# Shaping a nanobody against a Tenacibaculum maritimum transposase

The surface covered by this nanobody combines a strand near the start of the target chain with neighboring helices and loops, and it mixes charged and hydrophobic side chains. The target is a transposase from Tenacibaculum maritimum, possibly just one domain of it.

Target sequence: MTAKKYDNDFKVMLVELLKSGIKAKSLSEEYGVNDGVIRRWKREYEAKSGDFSKKRELSVEAQE

Starting nanobody (VHH) sequence: EVQLVESGGGVVQPGGSLRLSCAASGFTSSIIGVYWYRQAAGIERELIASILPKGSTYYVDSVKGRFTISRDNSENTMYLQMNSLRAEDTGLYYCASLVRYIDSSVGINSLYWGQGTLVTVSS

In silico complex, binder last:
Amino acid sequence: MTAKKYDNDFKVMLVELLKSGIKAKSLSEEYGVNDGVIRRWKREYEAKSGDFSKKRELSVEAQE
Amino acid sequence: EVQLVESGGGVVQPGGSLRLSCAASGFTSSIIGVYWYRQAAGIERELIASILPKGSTYYVDSVKGRFTISRDNSENTMYLQMNSLRAEDTGLYYCASLVRYIDSSVGINSLYWGQGTLVTVSS
């Protein structure tokens, strides 16, 4: 039972909060996501011009 | 599951005010954060205001000082007070809630979305 359940909307939300000036460590504490992961998501978001912001809902079936 | 229903949208003159509501039902005790987004025609949905899990609030620069997000936990209702509205505020406004999904021991975070409420600011 090793599930990764970070849908794209959640990732975009964290990236937008990081861009607003909230420090990654603070977001890490608020949301329980490693601050390095949040910084990686920001880089990926900027490289994709928000490509993972679509309505894709990651269901609980991402990993059984 | 969590269900969200937005209300309070409408047509308003520039400089006017609206108060949006977002009523939550279902597993509302699993909600750990509340967010308002807006989507103008032809533009990606943007996060404009949030209440973080521990209660801090944040706003995108274009709405700071004009919009106020709040939450009434006793009624499972979230609000966005919008003052000094401008034409560029026109769009579909969504509330979203962050729900901790605990299908596994790793703690899964998912956003749940309402259907949106339309705000039109026009003279």
């Amino acid at each position: 039972m090793t599930a990764k359940k970070y849908d794209n909307d959640f990732k975009v939300m964290l990236v937008e909060l990081l861009k607003s000036g909230i420090k990654a460590k603070s977001l890490s504490e608020e949301y329980g996501v490693n601050d390095g992961v949040i910084r990686r998501w920001k880089r990926e978001y900027e490289a994709k011009s928000g490509d993972f912001s679509k309505k894709r809902e990651l269901s609980v079936e991402a990993q059984e | 599951e969590v269900q969200l229903v937005e209300s309070g949208g409408g047509v308003v003159q520039p400089g006017g005010s609206l108060r949006l509501s977002c009523a939550a039902s279902g597993f509302t005790s699993s909600i750990i954060g509340v967010y308002w987004y807006r989507q103008a025609a032809g533009i990606e949905r943007e996060l404009i205001a949030s209440i973080l899990p521990k209660g801090s609030t944040y706003y995108v620069d274009s709405v700071k000082g004009r919009f106020t997000i709040s939450r009434d936990n006793s009624e499972n209702t979230m609000y966005l007070q919008m003052n000094s509205l401008r034409a560029e505020d026109t769009g579909l406004y969504y509330c979203a809630s962050l729900v901790r999904y605990i299908d596994s021991s790793v703690g899964i975070n998912s956003l749940y979305w309402g259907q949106g409420t339309l705000v039109t600011v026009s003279s």

Every structure here, like every gain, loss or lack of change, is a computed estimate rather than a measurement. Residues are numbered sequentially along each chain, not by an antibody scheme. Each candidate is made from the best design so far and compared with it.

## Candidate 1

Problem: The starting nanobody cannot be placed reliably on the target, so the contacts of its CDR2 residue Tyr58 are unknown. What does p.Tyr58His do?

Solution: It is predicted to boost binding greatly and is carried forward. His58 rests against Ile22 in a target loop. The smaller ring may fit there more easily, though there is no dependable earlier structure for comparison.

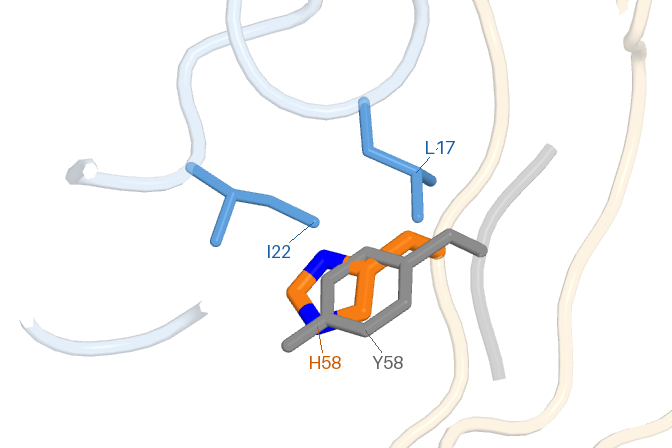
The p.Tyr58His site, with the old side chain in gray, the new one in orange, and target Leu17 and Ile22 in blue. Dashes in these pictures mark polar contacts in a single prediction; some don't hold up in repeat predictions, and the text doesn't count them.

## Candidate 2

Problem: Binder Leu52, in CDR2, lies against the target's helical residues Glu30 and Tyr31. How does p.Leu52Thr fare?

Solution: Predicted affinity falls, and leucine stays. Threonine touches both residues and adds a hydrogen bond to Glu30. That bond probably fails to repay the loss of leucine's larger hydrophobic surface.

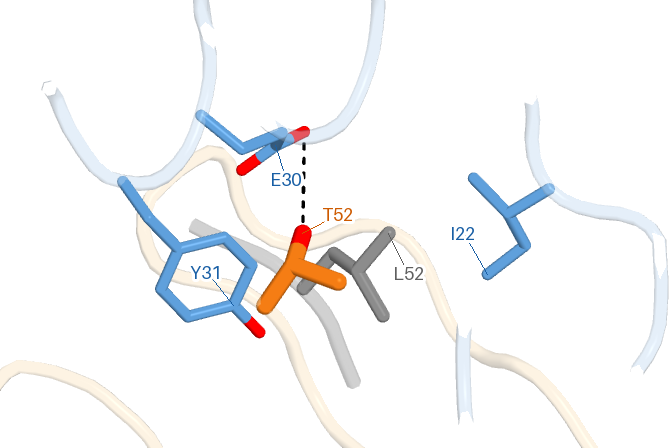
The p.Leu52Thr mutation beside target Ile22, Glu30 and Tyr31.

## Candidate 3

Problem: The adjacent CDR2 residue, Pro53, also contacts target Glu30 and Tyr31. What follows from p.Pro53Arg?

Solution: The mutation is predicted to be highly deleterious and is dropped. No reliable binding arrangement emerges. Proline may hold the loop in shape while supplying a compact contact, roles that a long, flexible arginine would fill poorly.

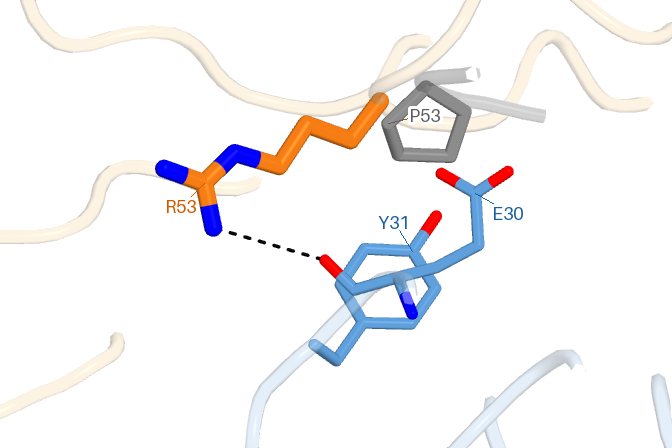
A view of p.Pro53Arg with target Glu30 and Tyr31.

## Candidate 4

Problem: Binder Val34, in CDR1, has no consistent contact with the target. What is the effect of p.Val34Met?

Solution: It is predicted to be neutral, and valine is retained. Methionine does not steadily engage the target either, which probably explains the tolerance.

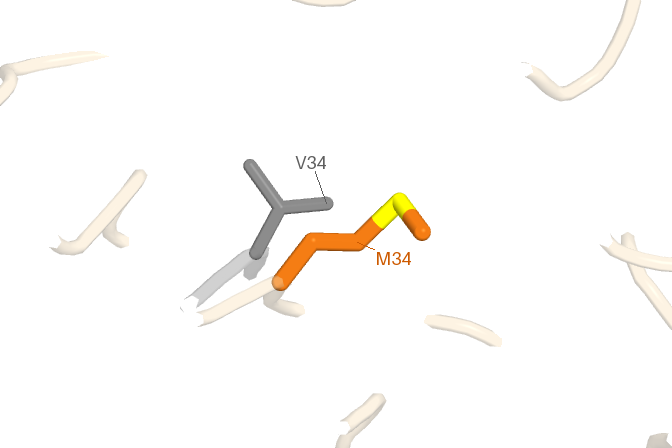
The p.Val34Met site, with no target residue near enough to draw.

## Candidate 5

Problem: In CDR3, Leu111 makes a backbone hydrogen bond to target Asp7 and sits against Asp9 and Met13. How does p.Leu111Tyr compare?

Solution: The predicted effect is negative, so leucine remains. Tyrosine keeps the Asp9 and Met13 contacts but lacks the Asp7 bond, while binder Arg45 gains a salt bridge to target Glu16. A polar hydroxyl may be unwelcome in the packing around Met13.

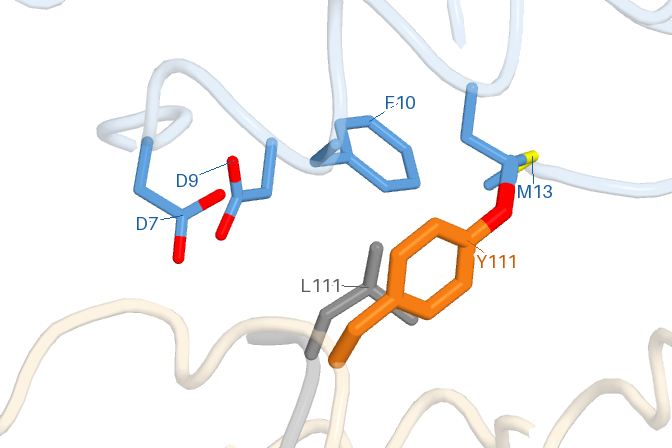
The p.Leu111Tyr mutation among target Asp7, Asp9, Phe10 and Met13.

## Candidate 6

Problem: Ser110 of CDR3 only grazes target Asp7. What happens with p.Ser110Glu?

Solution: Predicted affinity is essentially unchanged, and serine stays. Glutamate also just brushes Asp7, and binder Arg100 gains a hydrogen bond to the backbone of target Tyr31. The contact with Asp7 is presumably too marginal for the like charges to matter.

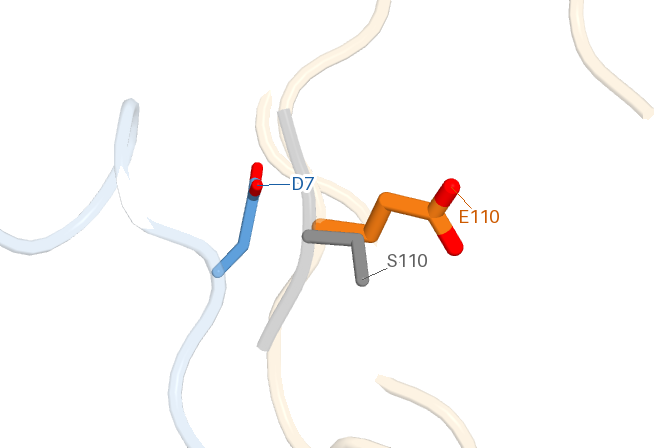
A view of p.Ser110Glu with target Asp7.

## Candidate 7

Problem: Tyr35 of CDR1 leans on target Met13 and hydrogen-bonds to target Tyr31. What does p.Tyr35Phe do?

Solution: It is predicted to diminish binding sharply and is discarded. The nanobody can no longer be positioned with confidence. Because phenylalanine lacks only the hydroxyl, the bond to Tyr31 is likely an important anchor.

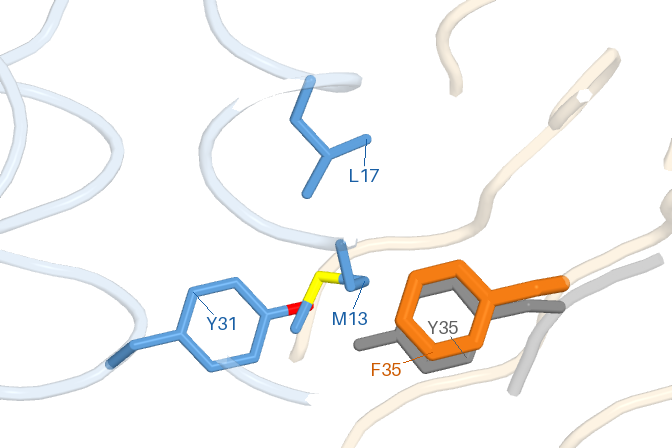
The p.Tyr35Phe site with target Met13, Leu17 and Tyr31.

## Candidate 8

Problem: Binder Leu111 still touches target Asp9 and Met13, with a backbone bond to Asp7. How does p.Leu111Val fare?

Solution: It is predicted to be harmless but is not adopted. Valine loses the Asp7 bond, keeps the other contacts and adds target Phe10. Elsewhere, binder Arg45 forms a salt bridge with target Glu16, and binder Leu98 meets Met13. The added hydrophobic contact may offset the missing bond.

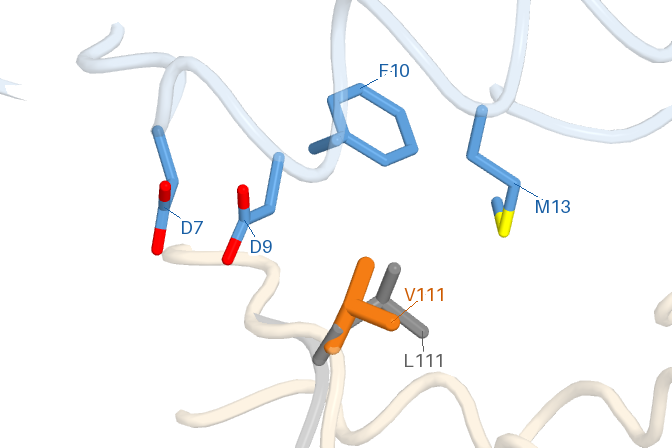
The p.Leu111Val mutation beside target Asp7, Asp9, Phe10 and Met13.

## Candidate 9

Problem: Gly107 of CDR3 makes only glancing contact with Lys5 in the target strand. What comes of p.Gly107Glu?

Solution: Predicted affinity rises, and the mutation joins p.Tyr58His in the best design so far. Glu107 forms backbone-to-backbone hydrogen bonds with target Ala3 and Lys5 and lies against Lys4. Binder Val106 and Ile108 now contact Lys5, and binder Arg100 bonds to the backbone of target Tyr31.

Replacing a flexible glycine probably helps CDR3 settle alongside the strand. The negative charge may also suit the nearby lysines, although Glu107 forms no salt bridge in this model.

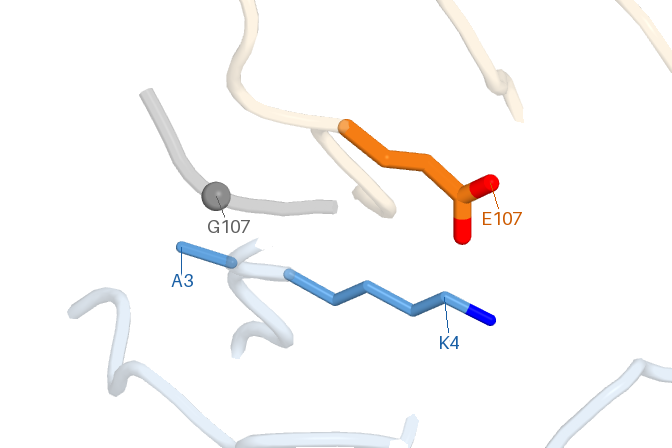
The p.Gly107Glu site with target Ala3 and Lys4, the old binder being laid onto the new pose.

## Candidate 10

Problem: Lys54 of CDR2 rests on target Glu30 and makes a backbone hydrogen bond to it. What is the effect of p.Lys54Arg?

Solution: The predicted effect is neutral, and lysine is kept. Arginine preserves these interactions, touches target Glu29 and bonds to its backbone. Binder Glu107 gains a salt bridge to target Lys4, but binder Leu52 loses contact with target Leu17. The gains and the loss may cancel.

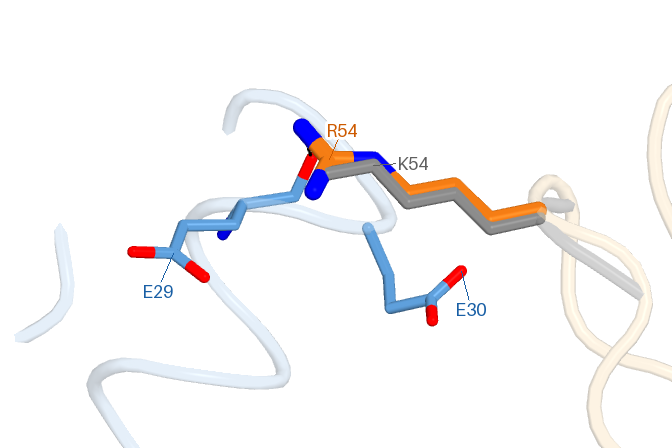
A view of p.Lys54Arg with target Glu29 and Glu30.

## Candidate 11

Problem: Leu98 of CDR3 presses against the target aromatics Phe10 and Tyr31. How does p.Leu98Asn compare?

Solution: Predicted affinity holds about level, so the mutation is not taken up. Asparagine contacts Phe10 and trades Tyr31 for target Met13, while the binder's framework Tyr37 gains a hydrogen bond to target Glu16. Any improvement in fit may be offset by placing a polar amide among hydrophobic groups.

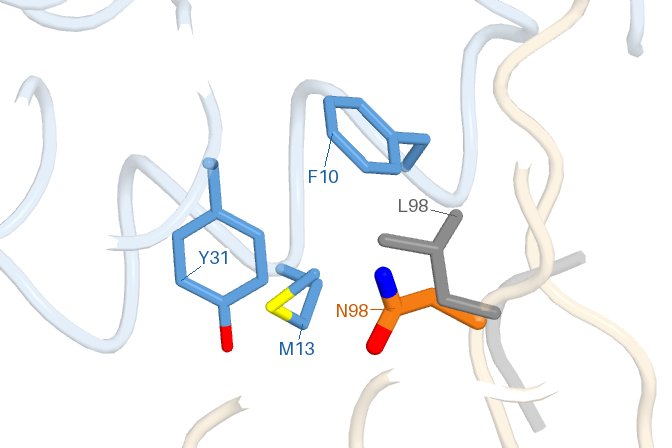
The p.Leu98Asn mutation among target Phe10, Met13 and Tyr31.

## Candidate 12

Problem: Binder Leu111 contacts target Asp7 through a backbone bond, and Asp9 and Met13 through packing. What does p.Leu111Ile do?

Solution: It is predicted to be neutral, and leucine stays. Isoleucine retains those interactions, reaches target Phe10 and adds a backbone bond to target Arg56. Binder Asn109 loses its own contact with Phe10, so packing seems to be redistributed more than improved.

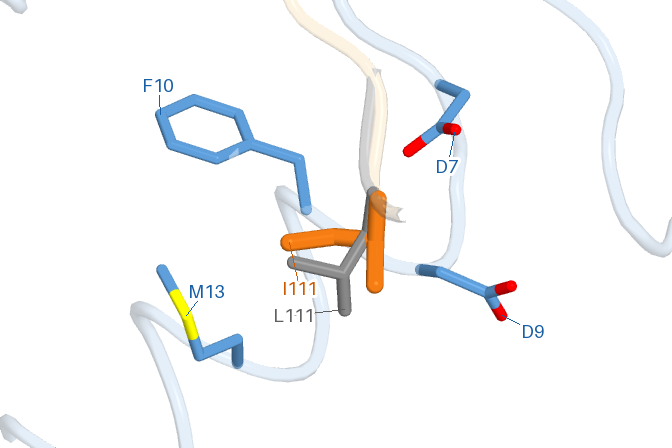
The p.Leu111Ile site with target Asp7, Asp9, Phe10 and Met13.

## Candidate 13

Problem: Binder Tyr35 lies on target Met13 and is hydrogen-bonded to target Tyr31. What follows from p.Tyr35Trp?

Solution: The mutation is predicted to be very harmful and is rejected. Tryptophan touches both residues but makes no hydrogen bond to Tyr31, and binder Leu52 parts from target Leu17. New hydrogen bonds from binder Tyr37 and His58 to target Glu16 and Ser20, respectively, do not compensate, nor does a salt bridge from binder Glu107 to target Lys4. As with phenylalanine, the missing hydroxyl is the likely cause, perhaps compounded here by bulk.

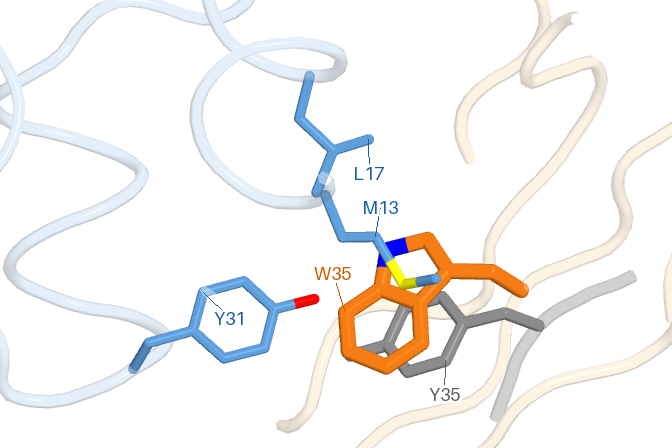
A view of p.Tyr35Trp with target Met13, Leu17 and Tyr31.

## Candidate 14

Problem: Binder Leu111 sits against target Met13 and the acidic Asp9, with its backbone bonded to Asp7. How does p.Leu111Arg fare?

Solution: It is predicted to diminish binding and is set aside. Arginine keeps the packing, bonds to the Asp9 backbone and forms salt bridges with target Asp9 and Glu16. Binder Tyr35 gains contact with target Leu17, and binder Tyr37 with Met13 and Glu16. However, the Asp7 bond disappears, and the binder's framework Trp113 loses both its hydrogen bond and its packing with Asp9. Burying a charge and disturbing Trp113 may cost more than the salt bridges return.

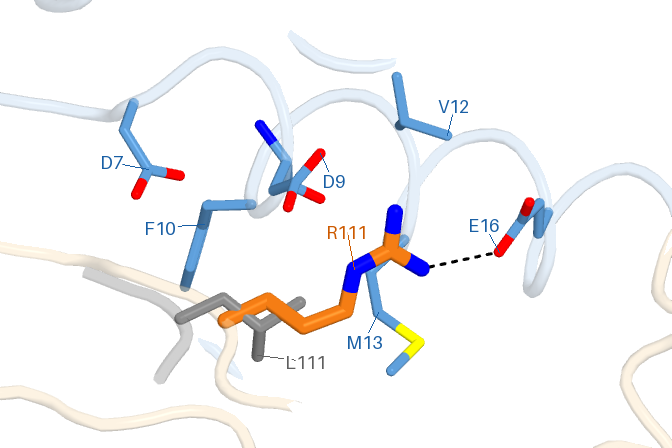
The p.Leu111Arg mutation among target Asp7, Asp9, Phe10, Val12, Met13 and Glu16.

## Candidate 15

Problem: Binder Leu98 still abuts target Phe10 and Tyr31. What happens with p.Leu98Ala?

Solution: It is predicted to be beneficial and is carried forward. Alanine touches only Phe10, and binder Tyr37 gains a hydrogen bond to target Glu16. That bond also appears with the neutral asparagine mutation, so it cannot by itself explain the gain. A small, nonpolar side chain may relieve crowding without burying an amide.

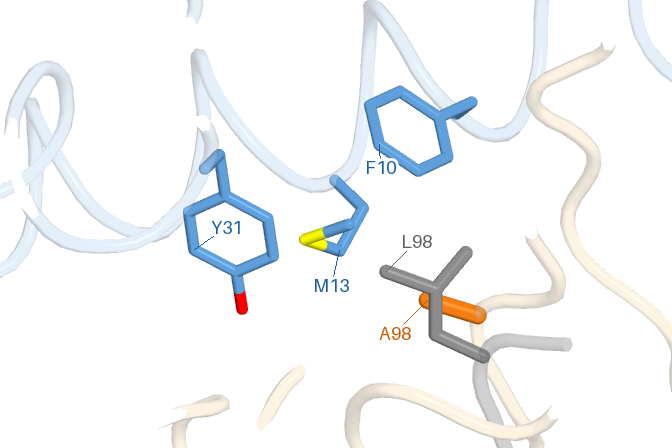
The p.Leu98Ala site with target Phe10, Met13 and Tyr31.

## Candidate 16

Problem: With Ala98 in place, binder Leu111 keeps its backbone bond to target Asp7 and its contacts with Asp9 and Met13. What does p.Leu111Phe do?

Solution: Predicted affinity scarcely moves, and leucine remains. Phenylalanine preserves these interactions and adds target Phe10, while binder Tyr37 settles against target Glu16. This suggests that tyrosine's drawback is its hydroxyl more than its ring, although the two are tested in different backgrounds.

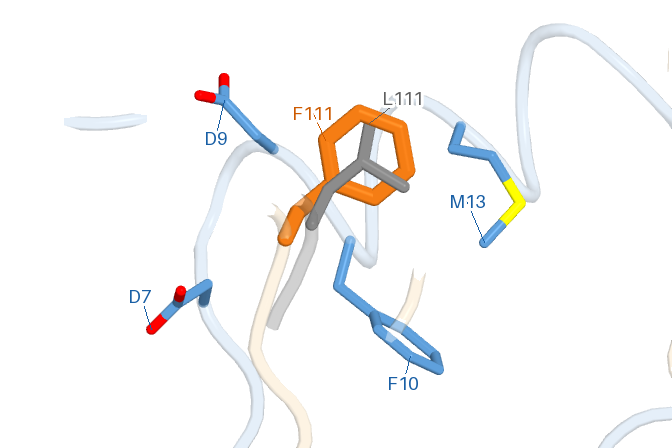
A view of p.Leu111Phe with target Asp7, Asp9, Phe10 and Met13.

## Candidate 17

Problem: Ser105 of CDR3 lightly brushes target Thr2 and Ala3. What is the effect of p.Ser105Ala?

Solution: It is predicted to be harmless, with no advantage, so serine stays. Alanine makes equally faint contact, suggesting that the hydroxyl contributes little at this edge of the interface.

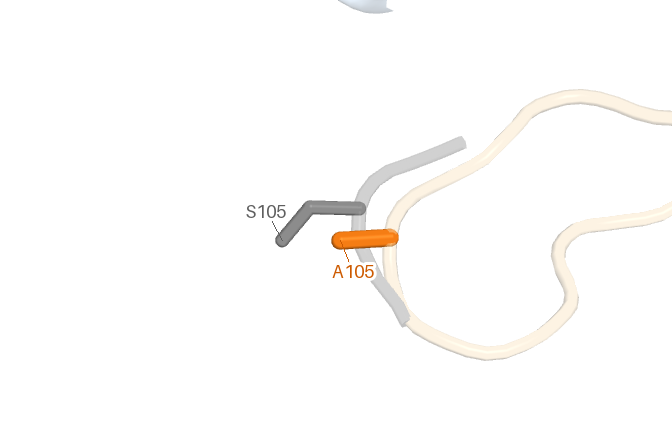
The p.Ser105Ala site, with no target residue close enough to be drawn.

## The best design overall

The best design carries p.Tyr58His + p.Leu98Ala + p.Gly107Glu. Together these mutations are predicted to boost binding greatly over the start, and the interface is modelled with confidence.

Final sequence: EVQLVESGGGVVQPGGSLRLSCAASGFTSSIIGVYWYRQAAGIERELIASILPKGSTHYVDSVKGRFTISRDNSENTMYLQMNSLRAEDTGLYYCASAVRYIDSSVEINSLYWGQGTLVTVSS

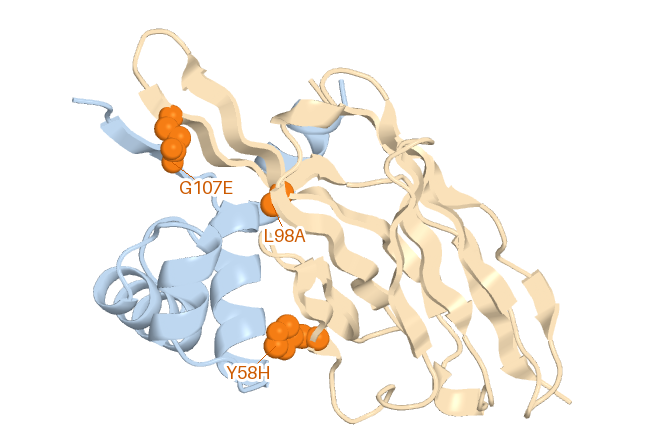
The whole final complex, with the target in pale blue, the binder in pale orange and the side chains that differ from the start as orange spheres.

## What this target wants from a binder

On the target's helices, the predictions favor tyrosine at binder position 35, where it lies on Met13 and hydrogen-bonds to Tyr31. In CDR2 they favor the nonpolar Leu52 and Pro53 against target Glu30 and Tyr31, histidine at 58 against target Ile22, and either lysine or arginine at 54. The framework contributes too, with Tyr37 bonding to target Glu16, Leu47 covering Glu16 and Leu17, and Trp113 engaging Asp9.

Along the target's strand, they favor backbone pairing with CDR3, through Glu107 with target Ala3 and Lys5 and through Asn109 with target Lys5 and Asp7. Binder position 98, beside target Phe10, does best with a small alanine. Position 111 accepts hydrophobic leucine, valine, isoleucine or phenylalanine.

The predictions argue against phenylalanine or tryptophan at binder position 35, threonine at 52, arginine at 53, tyrosine at 58, glycine at 107, and tyrosine or arginine at 111. Additional hydrogen bonds and salt bridges do not reliably raise predicted affinity, especially when existing interactions are given up to make them.